Q: A proline, the second of a pair in a target loop, sits amid the binder's contacts. The target is a helix-turn-helix domain-containing protein from Streptomyces, and the binder is a nanobody, numbered sequentially rather than by an antibody scheme.

Target: MEEQAFNTAVAGLIREARKRAGVTQVYLGRRAGLSRGSIANIEAGTQVPPLYRLALIALALNVQPAELLPPLQPDEAADLPARHAADVAAVWAQASKMRGDHGEG

Starting binder: QVQLVESGGGLVQSGDSLRLSCTASGRTSSIRVMGWYRQAPGKRRELVADIYDPGVTLYADSVKGRFTISRDNTKDTVYLQMNSLKPEDTAVYYCNARGQNPAENYWGKGTQVTVSS

Backbone model:
């Protein structure tokens, strides 16, 4: 999955989760420690949230961080040796387990 | 397990439209994304379109504006409306469904789309 496609998917998933929660960009920004403008840019796909801010966004929207991340595209895993495919999957699995707990040190 | 059944492929002329369907059955509650991939002769399999719950979509640049992915939430069915088809769209089109766990990755058998000049 190319970076731009990934960031576009994250942006869309955040926006749709916010709409389902029934909250404004101002409220979400307040809860995540971001300006309304930053939330608007994140939801448009023009700004990438830092990992900890993504976790705070998830907490504010009452979802798991994994719900704001697209599942991996399978062609990358299919082309790697099994060990490397497991490493790629482990990276995504770890990112998706963050729920506002202490982030990666 | 999840089974995916595609339909709607065929032989068409350049400029024609075609609609592909894919229905998922089995343990479908874990599916987070459904989509279409294609593989042309001598090429790697490539993404055509994904649709995430709740309706967030992605498209390959080569099909933007011509193809539309949609989902019937009640039937675990996704559609690919392919308009303004070109010979370069000739490929086997595969339905794909993925869950949050990387092991939750399912493929259909594929359906041939052939676009003649």
């Amino acid at each position: 999955m190319e970076e731009q496609a990934f960031n576009t998917a994250v942006a869309g998933l955040i926006r749709e989760a916010r709409k389902r929660a029934g909250v404004t960009q101002v409220y979400l920004g307040r809860r995540a420690g971001l300006s309304r403008g930053s939330i608007a840019n994140i939801e448009a796909g023009t700004q990438v949230p830092p990992l900890y801010r993504l976790a705070l966004i998830a907490l504010a929207l009452n979802v798991q961080p994994a719900e704001l991340l697209p599942p991996l595209q399978p062609d990358e895993a299919a082309d790697l040796p099994a060990r490397h495919a497991a490493d790629v999957a482990a990276v995504w699995a770890q990112a998706s387990k963050m729920r506002g707990d202490h982030g990666e040190g | 397990q999840v089974q995916l059944v595609e339909s709607g492929g065929g032989l068409v002329q350049s400029g024609d439209s075609l609609r592909l369907s894919c229905t998922a059955s089995g343990r479908t509650s874990s599916i987070r994304v459904m989509g279409w991939y294609r593989q042309a002769p001598g090429k790697r399999r490539e993404l055509v379109a994904d649709i995430y719950d709740p309706g967030v979509t992605l498209y390959a640049d080569s099909v933007k504006g011509r193809f539309t992915i949609s989902r019937d939430n009640t039937k675990d069915t996704v559609y690919l409306q392919m308009n303004s088809l070109k010979p370069e769209d000739t490929a086997v089109y595969y339905c794909n469904a993925r869950g949050q766990n990387p092991a939750e990755n399912y493929w259909g058998k594929g359906t041939q789309v052939t676009v003649s000049s």

How do they meet?

A: That proline is P71. The binder covers its loop and nearby helices using the loops CDR1, CDR2 and CDR3, plus some framework. All structures and outcomes here are computed predictions, with nothing measured in an assay.

Q: The start is our running best. In CDR3, N96 and N105 each graze target P74. Does the mutant with N96S and N105S improve predicted binding?

A: No, it declines. S96 hydrogen-bonds to target Q73 and S105 grazes it, but the binder shifts. Its Y37 moves from P74 to Q73, and its R98 loses target L72, which may outweigh the new bond.

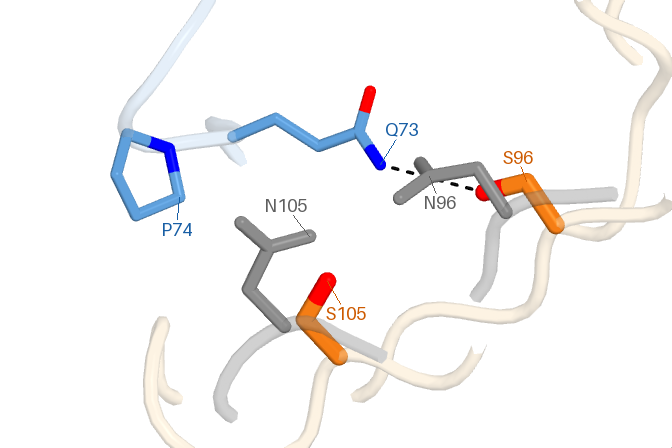
N96S and N105S near target Q73 and P74, with old side chains gray, new ones orange and target residues blue. These views use one predicted model apiece and draw its polar contacts as dashes; the text follows the consensus of the predictions, so the two can differ.

Q: P54 in CDR2 rests against target E16 and R20. Does P54E leave predicted binding better or worse than the running best?

A: Far worse, with no reliable placement of the binder. Proline restricts the backbone, so losing it may loosen a turn that fits this helix.

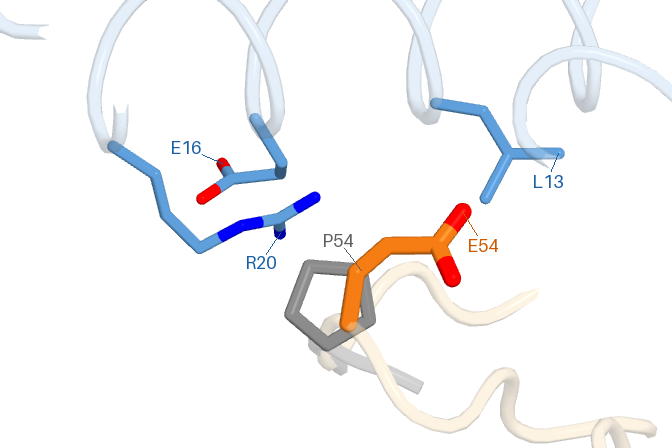
P54E overlaid on the earlier pose, near target L13, E16 and R20.

Q: V56 in CDR2 lies against target G12 and L13. Is V56F a predicted help, a hindrance or neither?

A: A hindrance. F56 meets target T8 and A9 instead, and the binder shifts. The shallow patch at G12 probably suits a compact side chain better than a large ring.

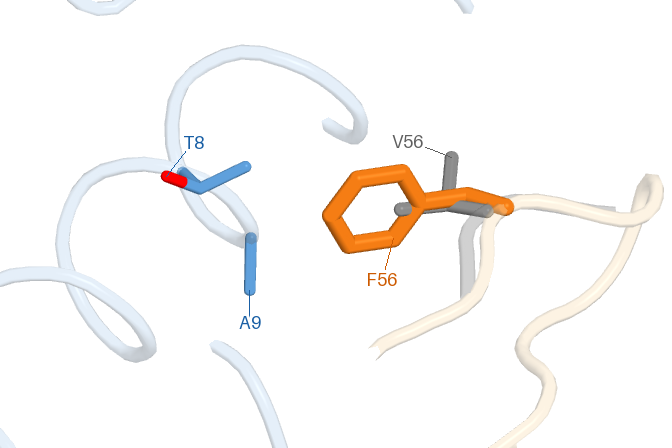
V56F near target T8 and A9, with the old binder overlaid on the new pose.

Q: G99 in CDR3 only brushes target P71. G99V: keep or toss?

A: Toss; predicted binding worsens, and the binder's position becomes uncertain. The loop may need glycine's small size or backbone freedom.

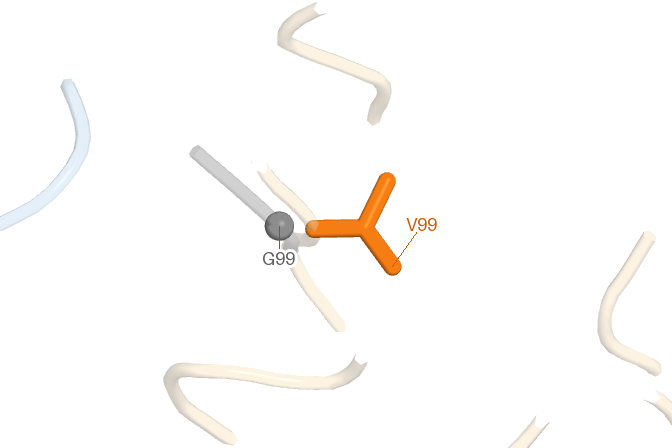
G99V overlaid on the earlier pose, with no target residue close enough to draw.

Q: Binder D53 grazes target L13, and P54 meets E16 and R20. Binder R98 lies along L72, Q73 and P74, hydrogen-bonding to the L72 backbone. Do D53L, P54W and R98F improve predicted binding?

A: No, it falls sharply, and no dependable complex emerges. Phenylalanine cannot supply arginine's hydrogen bond, though any of these swaps could contribute.

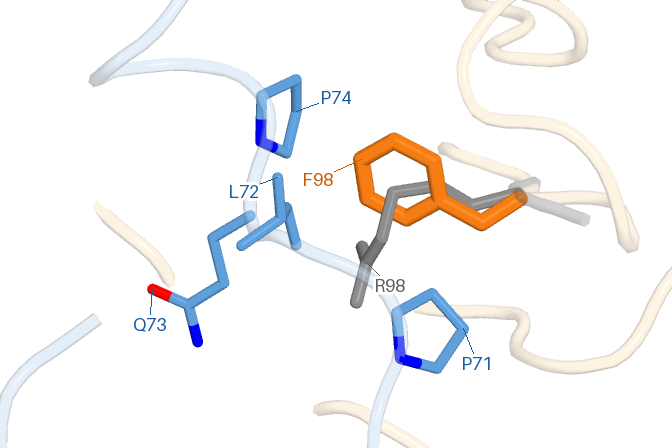
R98F overlaid on the earlier pose, beside target P71, L72, Q73 and P74.

Q: Y52 in CDR2 spans target A9, P70 and P71, while P54 meets E16 and R20. Better or worse with Y52P and P54V?

A: Far worse in the prediction, with no clear docking. Removing the aromatic bridge between target helix and loop is plausibly costly, and moving the proline may reshape CDR2.

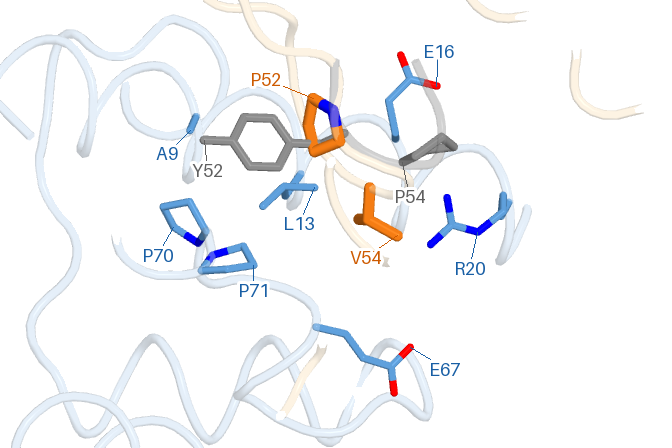
Y52P and P54V overlaid on the earlier pose, near target A9, E16, R20, P70 and P71.

Q: Binder P54 and V56 sit on the target helix from G12 to R20, and N96 skims target P74. What is the verdict on P54I, V56Q and N96L?

A: A large predicted hindrance. No trustworthy contacts remain to inspect. The result fits a need for P54, without separating that from the other swaps.

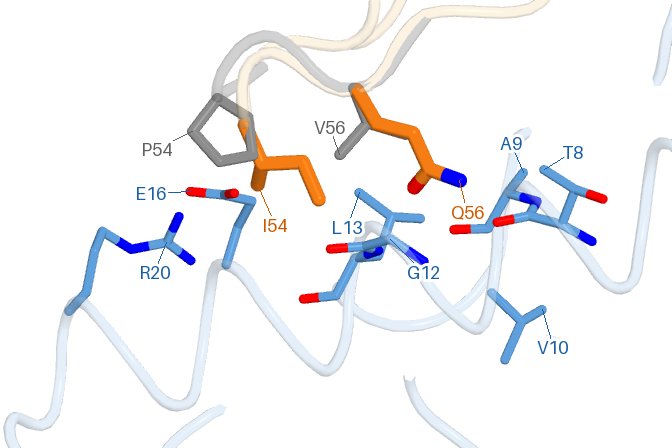
P54I and V56Q overlaid on the earlier pose, near target G12, L13, E16 and R20.

Q: In CDR1, R32 hydrogen-bonds to the backbone of target A66, E67 and L69, and both it and V33 touch P71. Binder D53 grazes L13. R32F, V33A and D53K: keep or toss?

A: Keep; predicted binding improves, making this the running best. F32 nestles against target L13, E67 and P71, A33 retains P71, and K53 has no consistent partner. The binder shifts, bringing Y52 and P54 onto L13 and Y37 from P74 to Q73, while R98 releases L72. Burying nonpolar surface may repay the lost hydrogen bonds, but no single swap can take the credit.

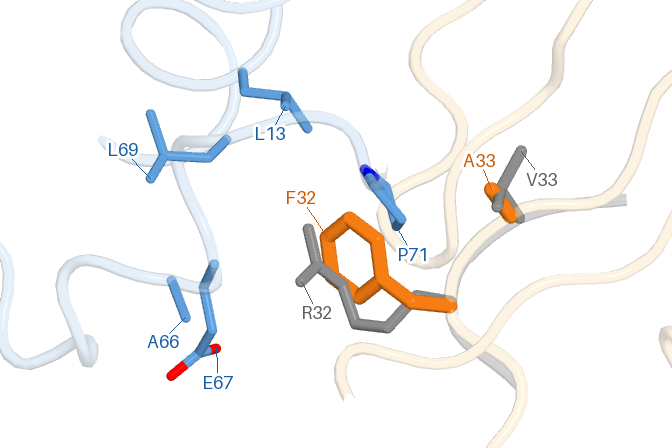
R32F and V33A among target L13, A66, E67, L69 and P71.

Q: Binder D50 now skims target M1, P54 touches L13 and bonds through its backbone to R20, and V56 covers G12, L13 and E16. Do D50L, P54A and V56K improve on the running best?

A: No, predicted binding drops steeply, without a credible pose. Losing proline's rigidity or putting a long, charged lysine against the helix could be responsible, as could D50L.

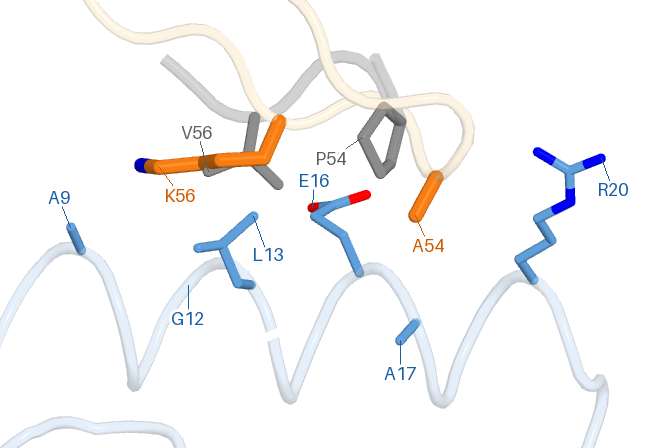
P54A and V56K near target G12, L13, E16 and R20.

Q: Binder F32 touches target L13, E67 and P71, A33 touches P71, and L58 covers M1, A5 and T8. Better or worse with F32R, A33V and L58F?

A: Far worse, as modelled, with the docking unresolved. Restoring the original CDR1 presumably sacrifices F32's packing, and a ring at 58 may crowd the helix.

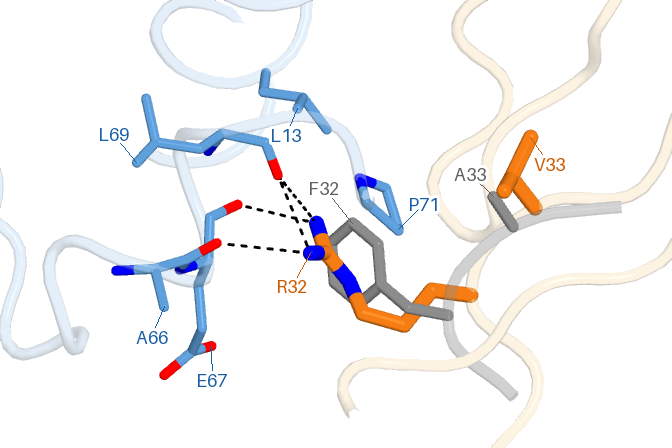
F32R and A33V among target L13, A66, E67, L69 and P71.

Q: Binder V56 covers target G12, L13 and E16, while Q100 touches A66 and bonds to its backbone. Are V56Y and Q100K a help, a hindrance or neither?

A: A severe predicted hindrance, leaving no convincing complex. Tyrosine may be too bulky at 56, as phenylalanine seems to be, though the lysine's share is unknown.

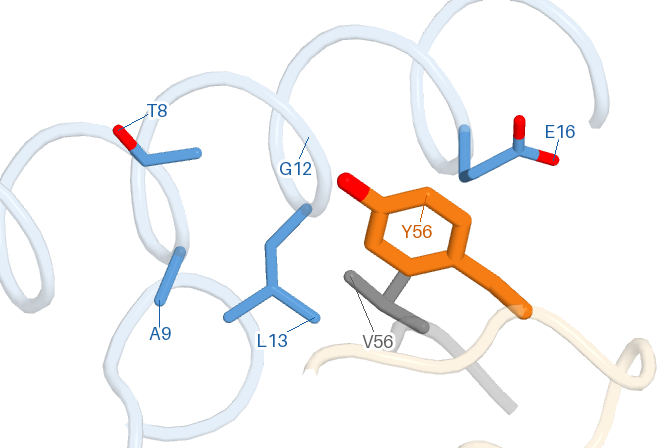
V56Y beside target T8, A9, G12, L13 and E16.

Q: Binder N105 lightly touches target Q73 and P74. N105K: keep or toss?

A: Toss; predicted binding worsens greatly. K105 finds no lasting partner. Binder N96 loses its hydrogen bond to Q73, R98 loses its bond to the P71 backbone, and W107 leaves Q73, although R98 and W107 gain P74. Lysine seems to unsettle its neighbours, so even a marginal position can matter.

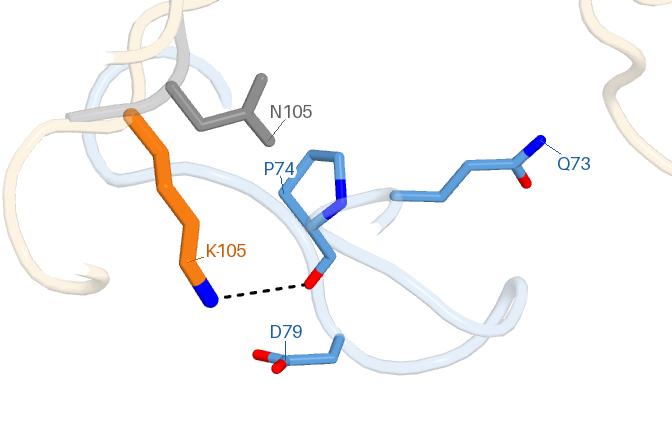
N105K near target Q73, P74 and D79.

Q: In CDR3, P102 grazes target P74 and A103 has no regular contact. Do P102I and A103L improve predicted binding?

A: Yes, and this becomes the running best. I102 presses against target L72 and P74, while L103 still lacks a steady partner. Binder R98 regains its bond to the L72 backbone, and N105 and W107 bond to target D75. Isoleucine's nonpolar packing is a plausible cause, but L103 could help indirectly.

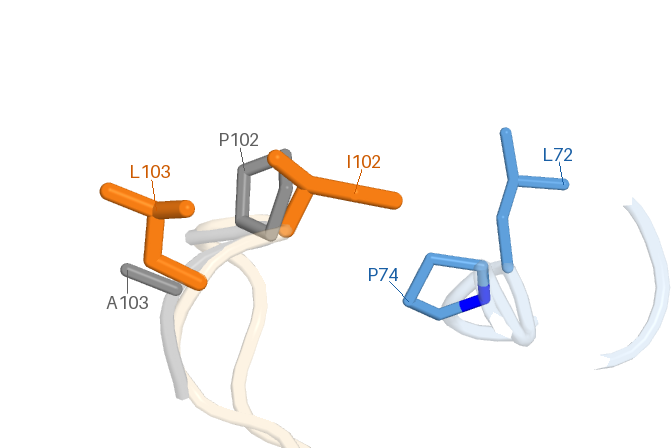
P102I and A103L near target L72 and P74, with the old binder overlaid on the new pose.

Q: Binder I102 holds L72 and P74, while K53 and L103 make no steady contact. Better or worse with K53I, I102P and L103F?

A: Far worse by prediction, and the binder cannot be placed reliably. That fits a useful role for I102, although the other swaps may disturb their loops.

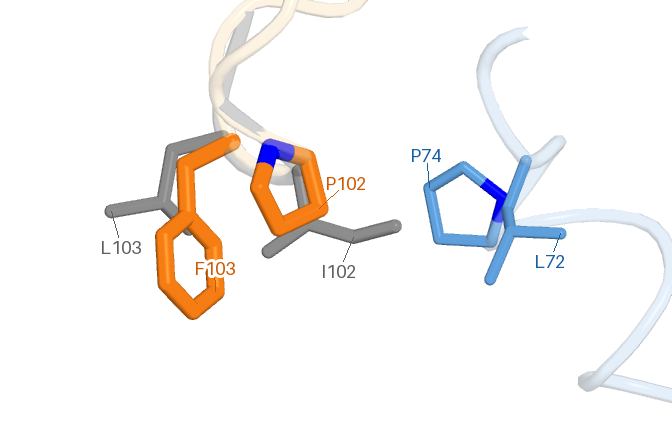
I102P and L103F overlaid on the earlier pose, near target L72 and P74.

Q: Binder Q100 touches target A66 and bonds to its backbone. What is the verdict on Q100H?

A: A predicted help, and the new running best. H100 keeps those contacts, adds a hydrogen bond to the target L69 backbone and leans on P71. Its compact ring apparently combines polar bonding with a flat face for the proline.

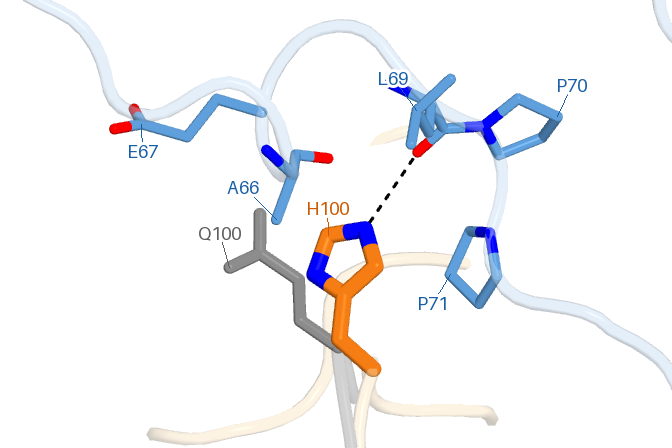
Q100H among target A66, E67, L69, P70 and P71.

Q: Binder F32 meets target L13, E67 and P71, and H100 engages A66, L69 and P71. F32Q and H100Q: keep or toss?

A: Toss; predicted binding is much weaker. Q32 only skims P71, and Q100 has no stable contact. Since glutamine at 100 does reach A66 when F32 is present, the phenyl ring may help position this whole patch.

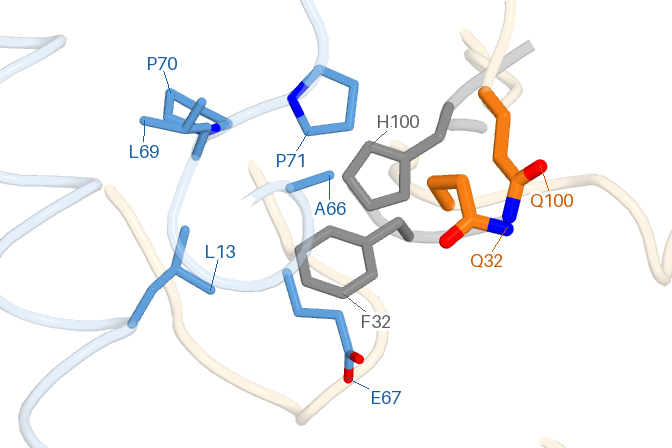
F32Q and H100Q near target L13, A66, E67, L69 and P71.

Q: Binder F32 has those same partners, N96 bonds to target Q73, and N105 bonds to Q73 and D75 while touching P74. Do F32L, N96I and N105Y improve predicted binding?

A: No, it declines heavily, with no well-defined pose. Replacing both asparagines probably disrupts the polar network, and leucine may cover less than phenylalanine.

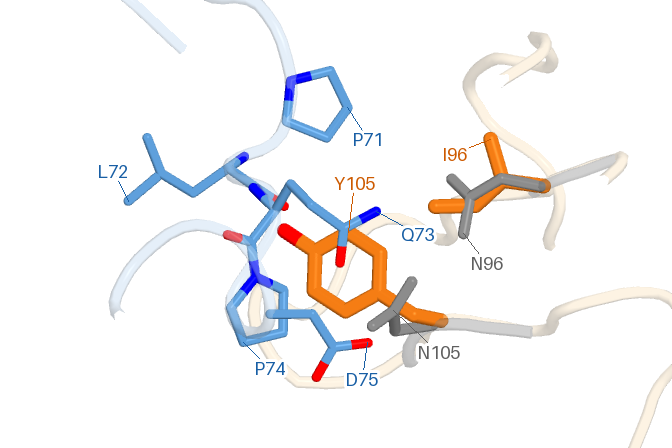
N96I and N105Y overlaid on the earlier pose, near target Q73, P74 and D75.

Q: Binder Y52 spans target A9, L13, P70 and P71, and L58 covers M1, A5 and T8. Better or worse with Y52F and L58Y?

A: Far worse, as computed. F52 keeps the same partners, but Y58 loses M1, the binder shifts, and its N105 no longer bonds to D75. These modest changes do not fully explain so large a drop.

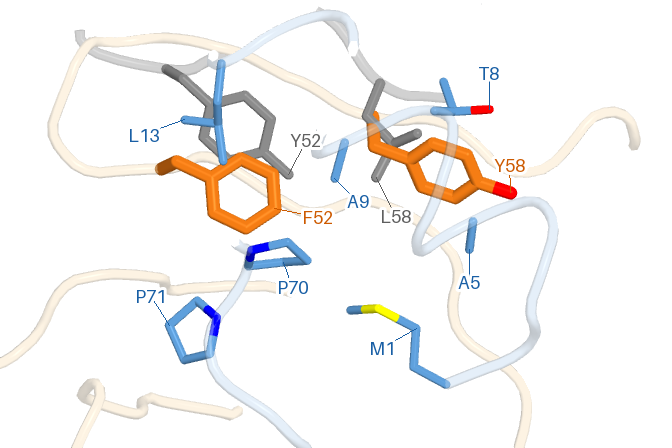
Y52F and L58Y near target M1, A5, T8, A9, L13, P70 and P71.

Q: Which design is best overall?

A: The mutant carrying R32F, V33A, D53K, Q100H, P102I and A103L. It is predicted to bind far better than the start, with a confidently modelled interface.

Final binder: QVQLVESGGGLVQSGDSLRLSCTASGRTSSIFAMGWYRQAPGKRRELVADIYKPGVTLYADSVKGRFTISRDNTKDTVYLQMNSLKPEDTAVYYCNARGHNILENYWGKGTQVTVSS

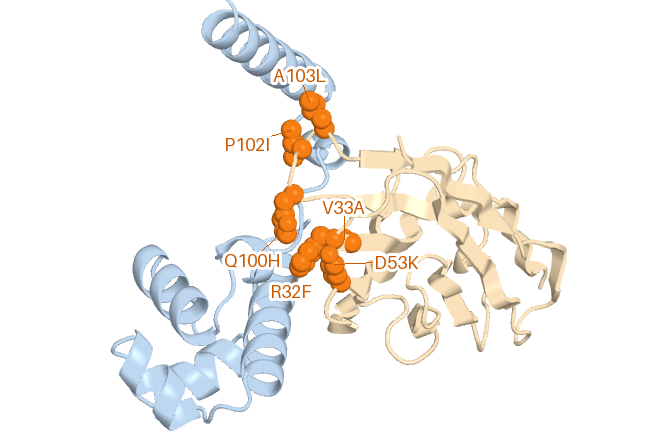
The final complex, with the target pale blue, the binder pale orange and side chains changed from the start as orange spheres.

Q: What does this target want from a binder?

A: The predictions favor rings around target P71: binder F32 and Y52, which also cover L13, and H100, which also bonds to the target backbone. Small A33 sits alongside, though its own contribution is untested. Along the target's first helix, they favor proline at binder 54, compact valine at 56 and leucine at 58.

From target P71 to D75, they favor nonpolar I102 against L72 and P74, with hydrogen bonds from binder N96, R98, N105 and W107, and packing from Y37.

The clearest swaps to avoid are P54E, V56F, G99V and N105K, each predicted to hurt alone. Every mutant lacking P54 or enlarging V56 fares worse. Rings at 58 and replacements for F32 or Y52 also look unfavorable, though that evidence comes only from combined swaps.